# Tuning a minibinder against a DUF2087 protein

The target was a DUF2087 domain-containing protein from Ignavibacteriota, possibly one domain of a longer chain. Its site spanned helices and loops, mixing hydrophobic side chains with charged ones.

Target sequence: MHDPSIPFELRRLLDTDGRIEYYPKKKKHLRPFIWRYLHSKIEEAVEYSESELNAIIRTWIAYDDYVTLRRDLFDHAYIDRAIDGSKYWKIAKSDSVL

Starting minibinder, 81 residues: HNYSEKEKEEIIRKARILSARLREALENGASEDLKEEIESSLDILAYVLSHPVLEDVDYQFIFEIIEEVLKEYEEEAEENQ

Computed backbone of the complex, before any changes:
């Protein structure tokens, strides 16, 4: 039966709690699916401190290095930040996953 | 997403076309690193083709990702000519 909380394209990367078990180095084409997944966990129109955003990311990964994923989210326009790093917010994307 | 019947047919058609292009890339000697991306992409498309079109899936996003894999293969193949 289809579990709507688990994206089928990520099935092999998620643990039973829906956390990402590792960040792909070779299968880099899977990274955009991870970005979309993390983006869906961030609330629209909310400003987060860096530590609050890190906590959201850390909720959904089962490994330690949240920094690479946060950088990729920023670099690929899933999140934005104030120039001084004081605040982060999600950039609106398609609503197809929510 | 509220896919019309025409849109569902286009999703299936596109998935079949992309699957054929990915299989051709494997047959024509894609590099080891790219083979992993191609095989993973084929697994994704096999799932798409073996299940009804779902309203909560963004198929265009999936196809765009897979098209980037094919672009990487095409660039690799041009470099080896």
């Amino acid at each position: 039966m289809h579990d709507p909380s688990i994206p089928f394209e990520l099935r092999r990367l998620l643990d039973t709690d829906g956390r990402i078990e590792y960040y792909p180095k070779k299968k880099k084409h899977l990274r955009p699916f991870i970005w979309r997944y993390l983006h869906s966990k961030i609330e629209e129109a909310v400003e987060y401190s860096e530590s609050e955003l890190n906590a959201i990311i850390r909720t959904w990964i089962a490994y330690d290095d949240y920094v690479t994923l946060r950088r990729d989210l920023f670099d690929h326009a899933y999140i934005d930040r104030a120039i001084d790093g004081s605040k982060y917010w999600k950039i609106a994307k398609s609503d197809s996953v929510l | 997403h509220n896919y019309s019947e025409k849109e569902k047919e286009e999703i299936i058609r596109k998935a079949r076309i992309l699957s054929a292009r990915l299989r051709e890339a494997l047959e024509n000697g894609a590099s080891e690193d790219l083979k992993e991306e191609i095989e993973s992409s084929l697994d994704i498309l096999a799932y798409v083709l073996s299940h009804p079109v779902l309203e909560d899936v963004d198929y265009q996003f999936i196809f765009e990702i897979i098209e980037e894999v094919l672009k990487e293969y095409e660039e690799e193949a041009e470099e080896n000519q």

All structures and binding outcomes here were computed, not measured. At each step, a script mutated the incumbent, meaning the best binder so far.

## 1. p.Glu37Trp and p.Ile62Met

Binder Glu37, in helix 2, hydrogen-bonded to the backbone of target Lys28 and His29, while Ile62, in helix 3, lay against target Phe8 and Phe33. The prediction for the pair was greatly reduced binding. No reliable pose emerged, and neither mutation could be blamed alone.

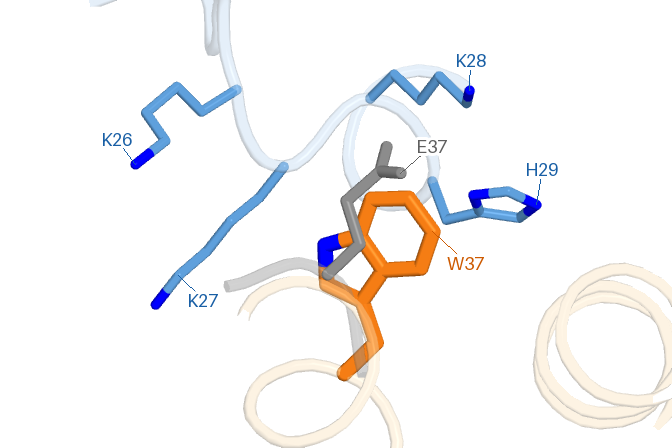
p.Glu37Trp near target Lys28 and His29, with the old side chain gray, the new one orange and target residues blue. The close-ups each come from a single predicted structure, whose polar contacts are dashed; the discussion ignores those that don't recur across predictions.

## 2. p.Glu37Asn

This step changed only Glu37, which also rested against target His29. The variant was predicted to perform worse than the incumbent. Its placement was uncertain, but the shorter, neutral asparagine may have reached the target backbone less well.

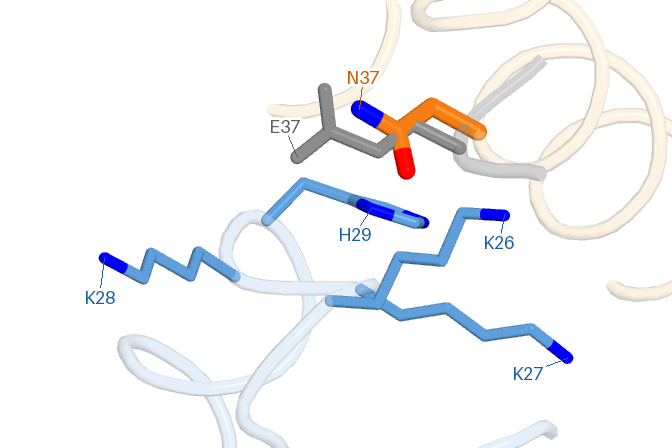
p.Glu37Asn beside target Lys26 through His29.

## 3. p.Tyr47Trp and p.Asp56Asn

Binder Tyr47, in helix 2, contacted target Phe8 and Arg11, and loop residue Asp56 hydrogen-bonded to target His2. Predicted binding was about unchanged, so the incumbent stayed. Trp47 met target Ser5, Pro7 and Phe8, while Asn56 only grazed the target. The mutations may have been individually neutral or may have offset each other.

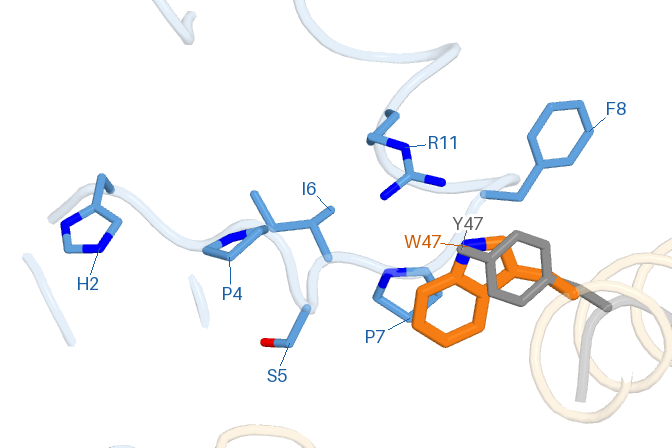
p.Tyr47Trp with target Ser5, Pro7, Phe8 and Arg11.

## 4. p.Ile44Tyr and p.Ile62Tyr

Both isoleucines touched target Phe8 and Phe33, and Ile44, in helix 2, also met target Glu9. The tyrosines made predicted binding much weaker. There was no dependable pose; adding two large rings at the same patch plausibly overcrowded it.

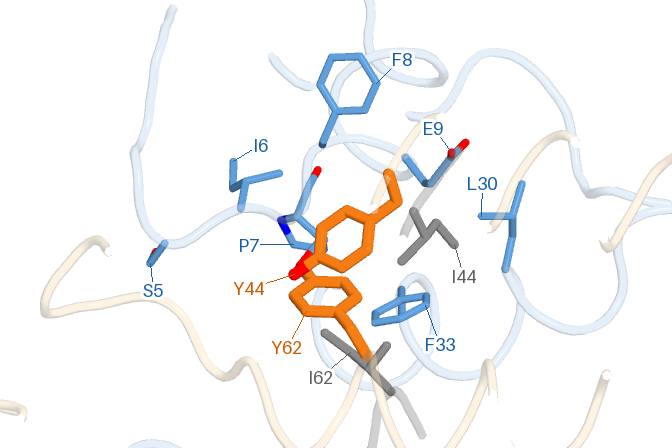
p.Ile44Tyr and p.Ile62Tyr around target Phe8, Glu9 and Phe33.

## 5. p.Ile65Trp

Binder Ile65, in helix 3, sat against target His29, Pro32 and Phe33. When tryptophan was modeled there, the complex was strongly destabilized. Its contacts could not be trusted, though the broad, rigid indole was probably a poor fit for this space.

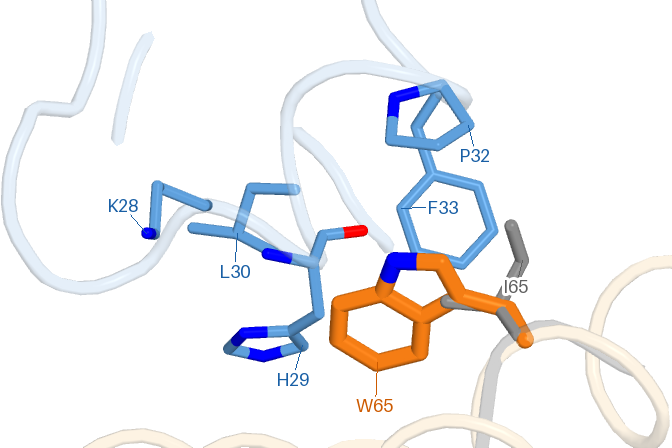
p.Ile65Trp laid onto the earlier pose, near target His29, Pro32 and Phe33.

## 6. p.Leu54Gly

Leu54, in a binder loop, leaned on target His2. With glycine, predicted binding went down sharply. No convincing pose remained. Glycine removes the side chain and frees the backbone, so it may have loosened the loop.

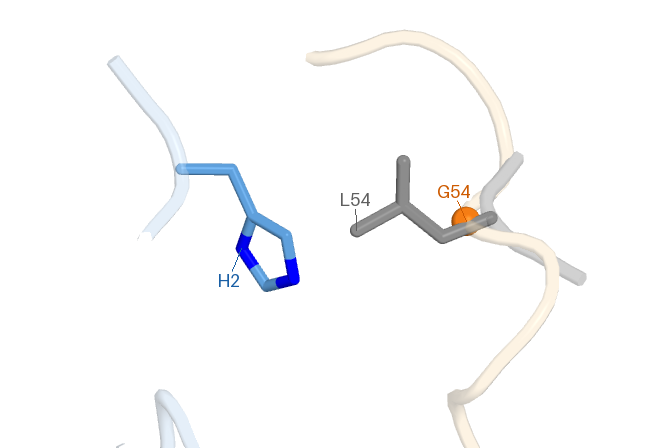
p.Leu54Gly laid onto the earlier pose, beside target His2.

## 7. p.Val48Ser

Binder Val48, in helix 2, touched target Phe8. The computed call for serine was reduced binding. The pose was unresolved, but a small polar group would likely be a poorer neighbor for a phenyl ring.

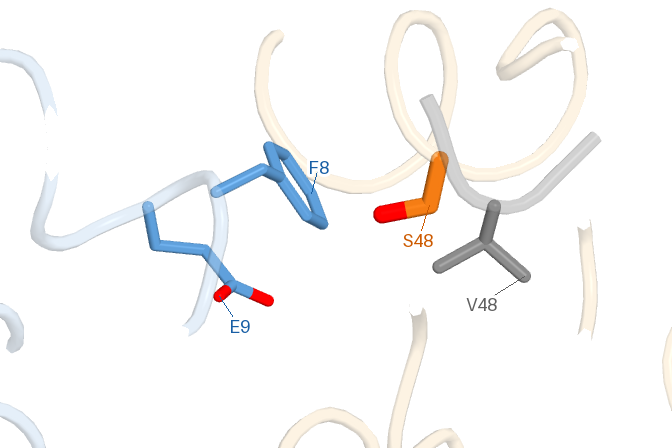
p.Val48Ser near target Phe8 and Glu9.

## 8. p.Ser40Ala and p.Ile44Val

On binder helix 2, Ser40 hydrogen-bonded to target His29, and Ile44 contacted target Phe8, Glu9 and Phe33. The variant was predicted to perform far worse than the incumbent. It could not be placed reliably. Losing the hydroxyl, trimming the hydrophobic side chain, or both could have been responsible.

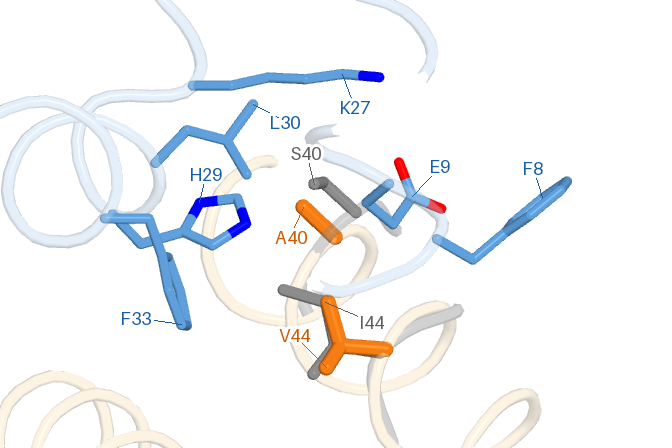
p.Ser40Ala and p.Ile44Val with target Phe8, Glu9, His29 and Phe33.

## 9. p.Ser40Phe

Here Ser40, the hydrogen-bond partner of target His29, was mutated alone. Predicted binding was weakened relative to the incumbent. No clear pose emerged. Phenylalanine lacks the hydroxyl and needs far more room, either of which might have mattered.

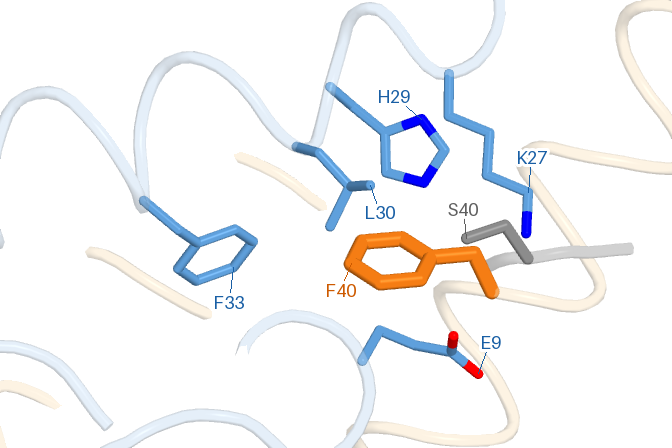
p.Ser40Phe near target Glu9, Lys27 and His29.

## 10. p.Leu54His

Histidine replaced the loop leucine that touched target His2. This made predicted binding little different, and the incumbent stayed. His54 held no consistent target contact, suggesting that the glycine result reflected loop behavior more than the loss of that contact.

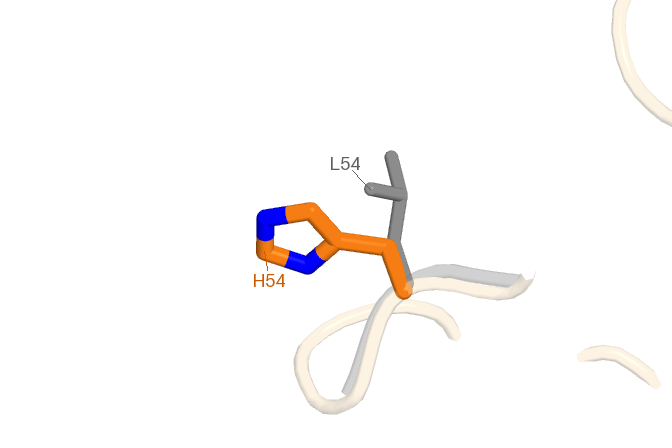
p.Leu54His, with the old binder laid onto the new pose and no target residue close enough to draw.

## 11. p.Asp58Asn

Binder loop residue Asp58 formed a salt bridge with target Arg36. When its neutral counterpart was modeled, the complex was destabilized. Asn58 hydrogen-bonded to target Asp95 instead, and binder Glu37 lost its bond to the target His29 backbone. The new hydrogen bond apparently did not repay those losses.

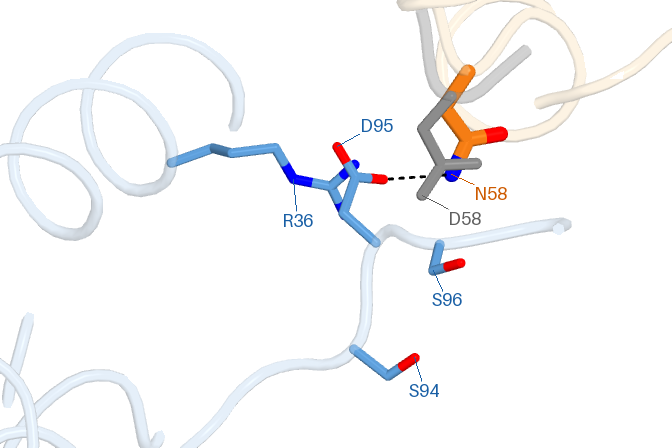
p.Asp58Asn with target Arg36 and Asp95.

## 12. p.Ile44Gln and p.Phe61Met

Binder Ile44 met target Phe8, Glu9 and Phe33, while Phe61, in helix 3, covered target Pro32, Phe33 and Arg36. Predicted binding dropped steeply, and no trustworthy pose was found. Burying a polar amide or giving up aromatic packing could each have been costly.

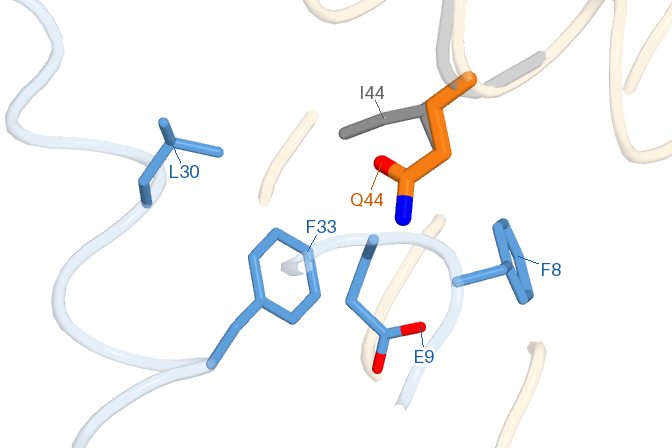
p.Ile44Gln laid onto the earlier pose, near target Phe8, Glu9 and Phe33.

## 13. p.Glu37Leu

Leucine replaced the glutamate that bonded to the backbone of target Lys28 and His29. The prediction was greatly reduced binding, with an uncertain pose. Leucine's side chain cannot hydrogen-bond, which may explain why it cost more than asparagine had.

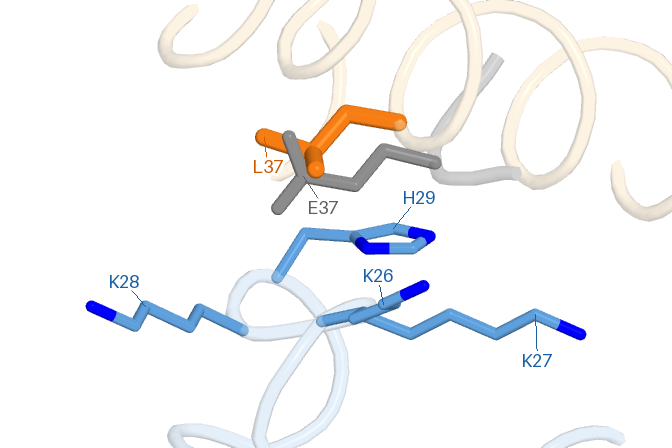
p.Glu37Leu beside target Lys26 through His29.

## 14. p.Asp43Arg and p.Val57Ile

Binder Asp43, in helix 2, formed a salt bridge with target Arg12, and loop residue Val57 touched target Phe8. The variant was predicted to perform better than the incumbent, and both mutations were carried forward.

Arg43 paired with target Glu9, despite lying near the target's positive Lys27, while Ile57 only brushed target Ser5 and Leu98. Binder Ser40 gained a hydrogen bond to target Glu9. Binder Tyr47 left target Phe8 and Arg11 for Ser5 and the Pro4 backbone. The polar network around Glu9 was a plausible cause, but neither mutation was tested alone.

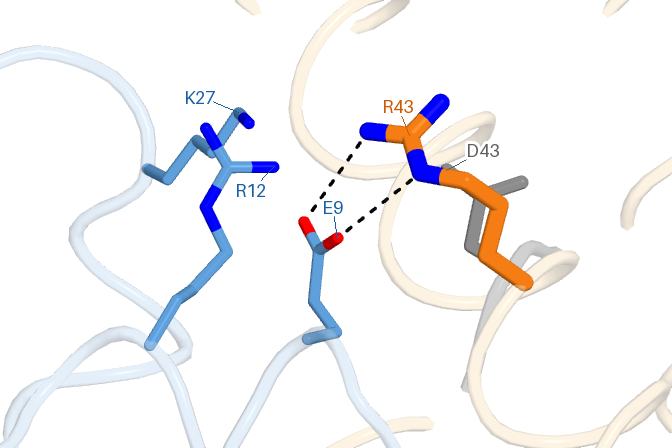
p.Asp43Arg with target Glu9, Arg12 and Lys27.

## 15. p.Ile65Val

Binder Ile65 still rested on target His29, Pro32 and Phe33. With valine, predicted binding was weakened relative to the incumbent. Val65 kept the same partners, though binder Ser40 lost its packing against target Glu9. The shorter side chain perhaps filled the space less fully.

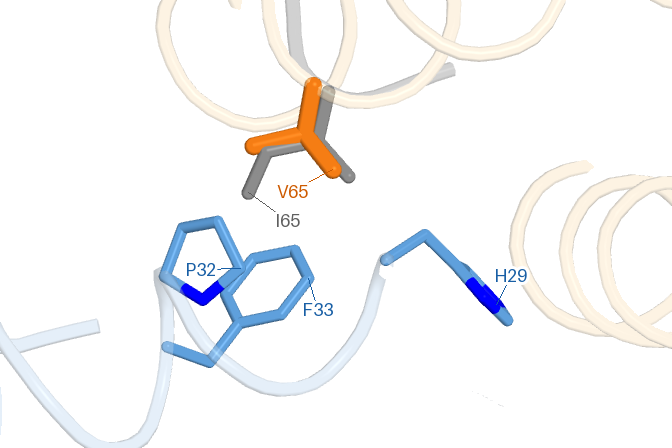
p.Ile65Val against target His29, Pro32 and Phe33.

## 16. p.Ile65Met

The same isoleucine, against target His29, Pro32 and Phe33, became methionine. This made predicted binding stronger, and the variant became the incumbent.

The pose shifted, with Met65 lying against target Lys28 and His29. Binder Glu36 gained a salt bridge to target Lys27, while binder Glu37 gave up its backbone hydrogen bonds and His29 contact to rest against target Lys26. Flexible, unbranched methionine may have allowed a fit that short valine and rigid tryptophan could not.

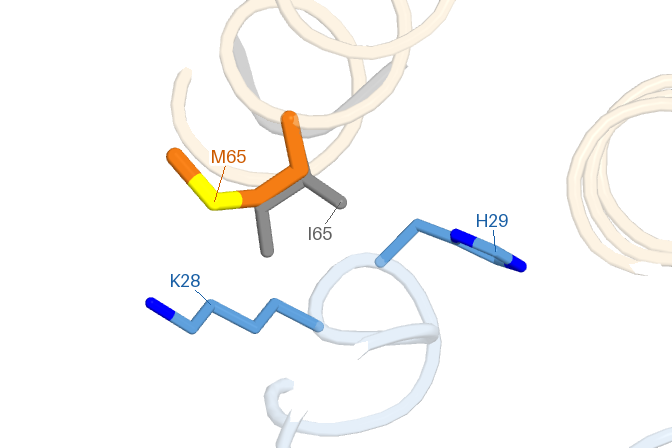
p.Ile65Met near target Lys28 and His29, with the old binder laid onto the new pose.

## 17. p.Tyr47Trp

Binder Tyr47 now hydrogen-bonded to the backbone of target Ser5 and touched target Pro7 and Phe33. With tryptophan, predicted binding went up, and the mutation was kept.

Trp47 lay against all of those residues, and binder His51 gained a hydrogen bond to the target Pro4 backbone. The larger ring probably covered this surface better. The level result in step 3 had involved a different pose and an accompanying p.Asp56Asn, either of which could explain the difference.

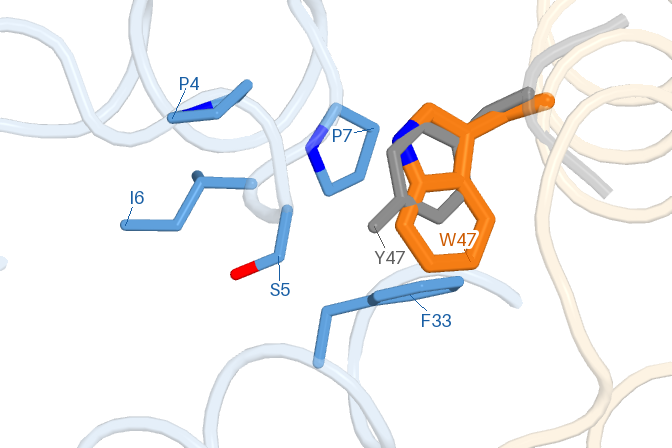
p.Tyr47Trp with target Pro4, Ser5, Pro7 and Phe33.

## 18. p.Leu54Gln

By now, binder Leu54 only skimmed target Arg36 and Asp95. When glutamine was modeled, the complex was destabilized. Gln54 hydrogen-bonded to Arg36, and binder Glu55 no longer sat near the like charge of Asp95. Both changes looked favorable, so the contacts did not explain the result.

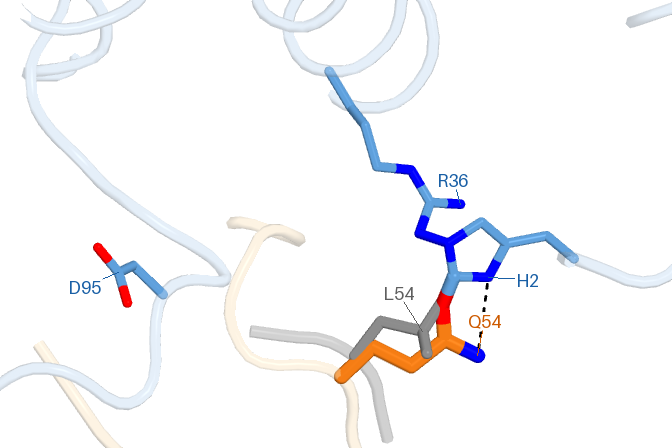
p.Leu54Gln with target His2, Arg36 and Asp95.

## 19. p.Arg43Pro and p.Glu55Asp

Binder Arg43 formed a salt bridge with target Glu9, and loop residue Glu55 touched target Asp95. The computed call was greatly reduced binding, with no reliable pose. Proline cannot form that bridge and may have distorted helix 2, although its effect was not separated from that of p.Glu55Asp.

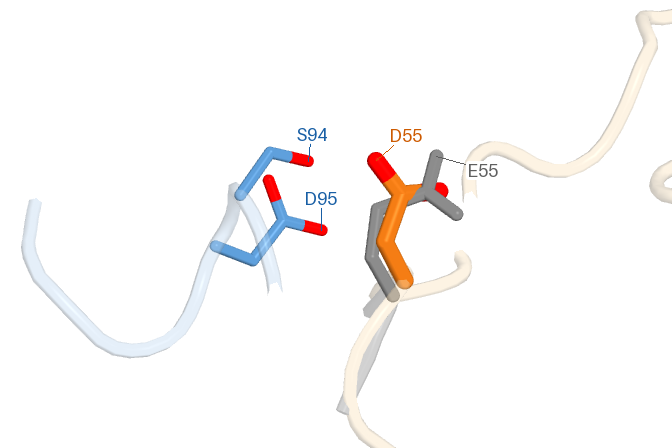
p.Glu55Asp laid onto the earlier pose, near target Ser94 and Asp95.

## The final design and what the target wanted

The best design came from step 17 and carried p.Asp43Arg, p.Tyr47Trp, p.Val57Ile and p.Ile65Met. It was predicted to bind far better than the start, with a confidently modeled interface.

Final sequence: HNYSEKEKEEIIRKARILSARLREALENGASEDLKEEIESSLRILAWVLSHPVLEDIDYQFIFEMIEEVLKEYEEEAEENQ

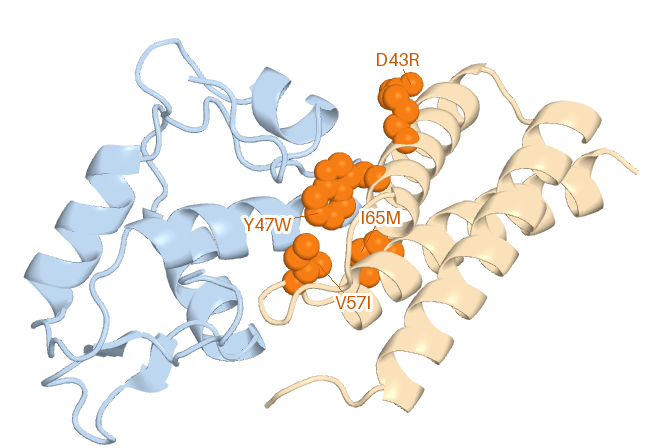
The final complex, with the target pale blue, the binder pale orange and side chains that differ from the start as orange spheres.

The predictions favored a hydrophobic center over target Pro32 and Phe33. Binder Ile44, Trp47, Ile57 and Ile62 surrounded Phe33, while binder Phe61 met target Pro32, Trp35 and His76. In this pose, binder position 47 suited a large aromatic ring, and position 65 a flexible nonpolar chain beside target Lys28 and His29.

Around that center, they favored complementary polar groups: binder Arg43 and a small, hydrogen-bonding Ser40 at target Glu9, binder Glu36 at target Lys27, and binder Asp56 at target Arg36. Acidic residues were also preferred at binder positions 37 and 58, though these were tested only before the pose shifted.

In the binder, the predictions argued against asparagine or leucine at 37, phenylalanine at 40, serine at 48, glycine or glutamine at 54, asparagine at 58, and valine or tryptophan at 65. Proline at 43 and replacements of Ile44, Phe61 or Ile62 also fared badly, but were only tried in pairs, so those warnings were less certain.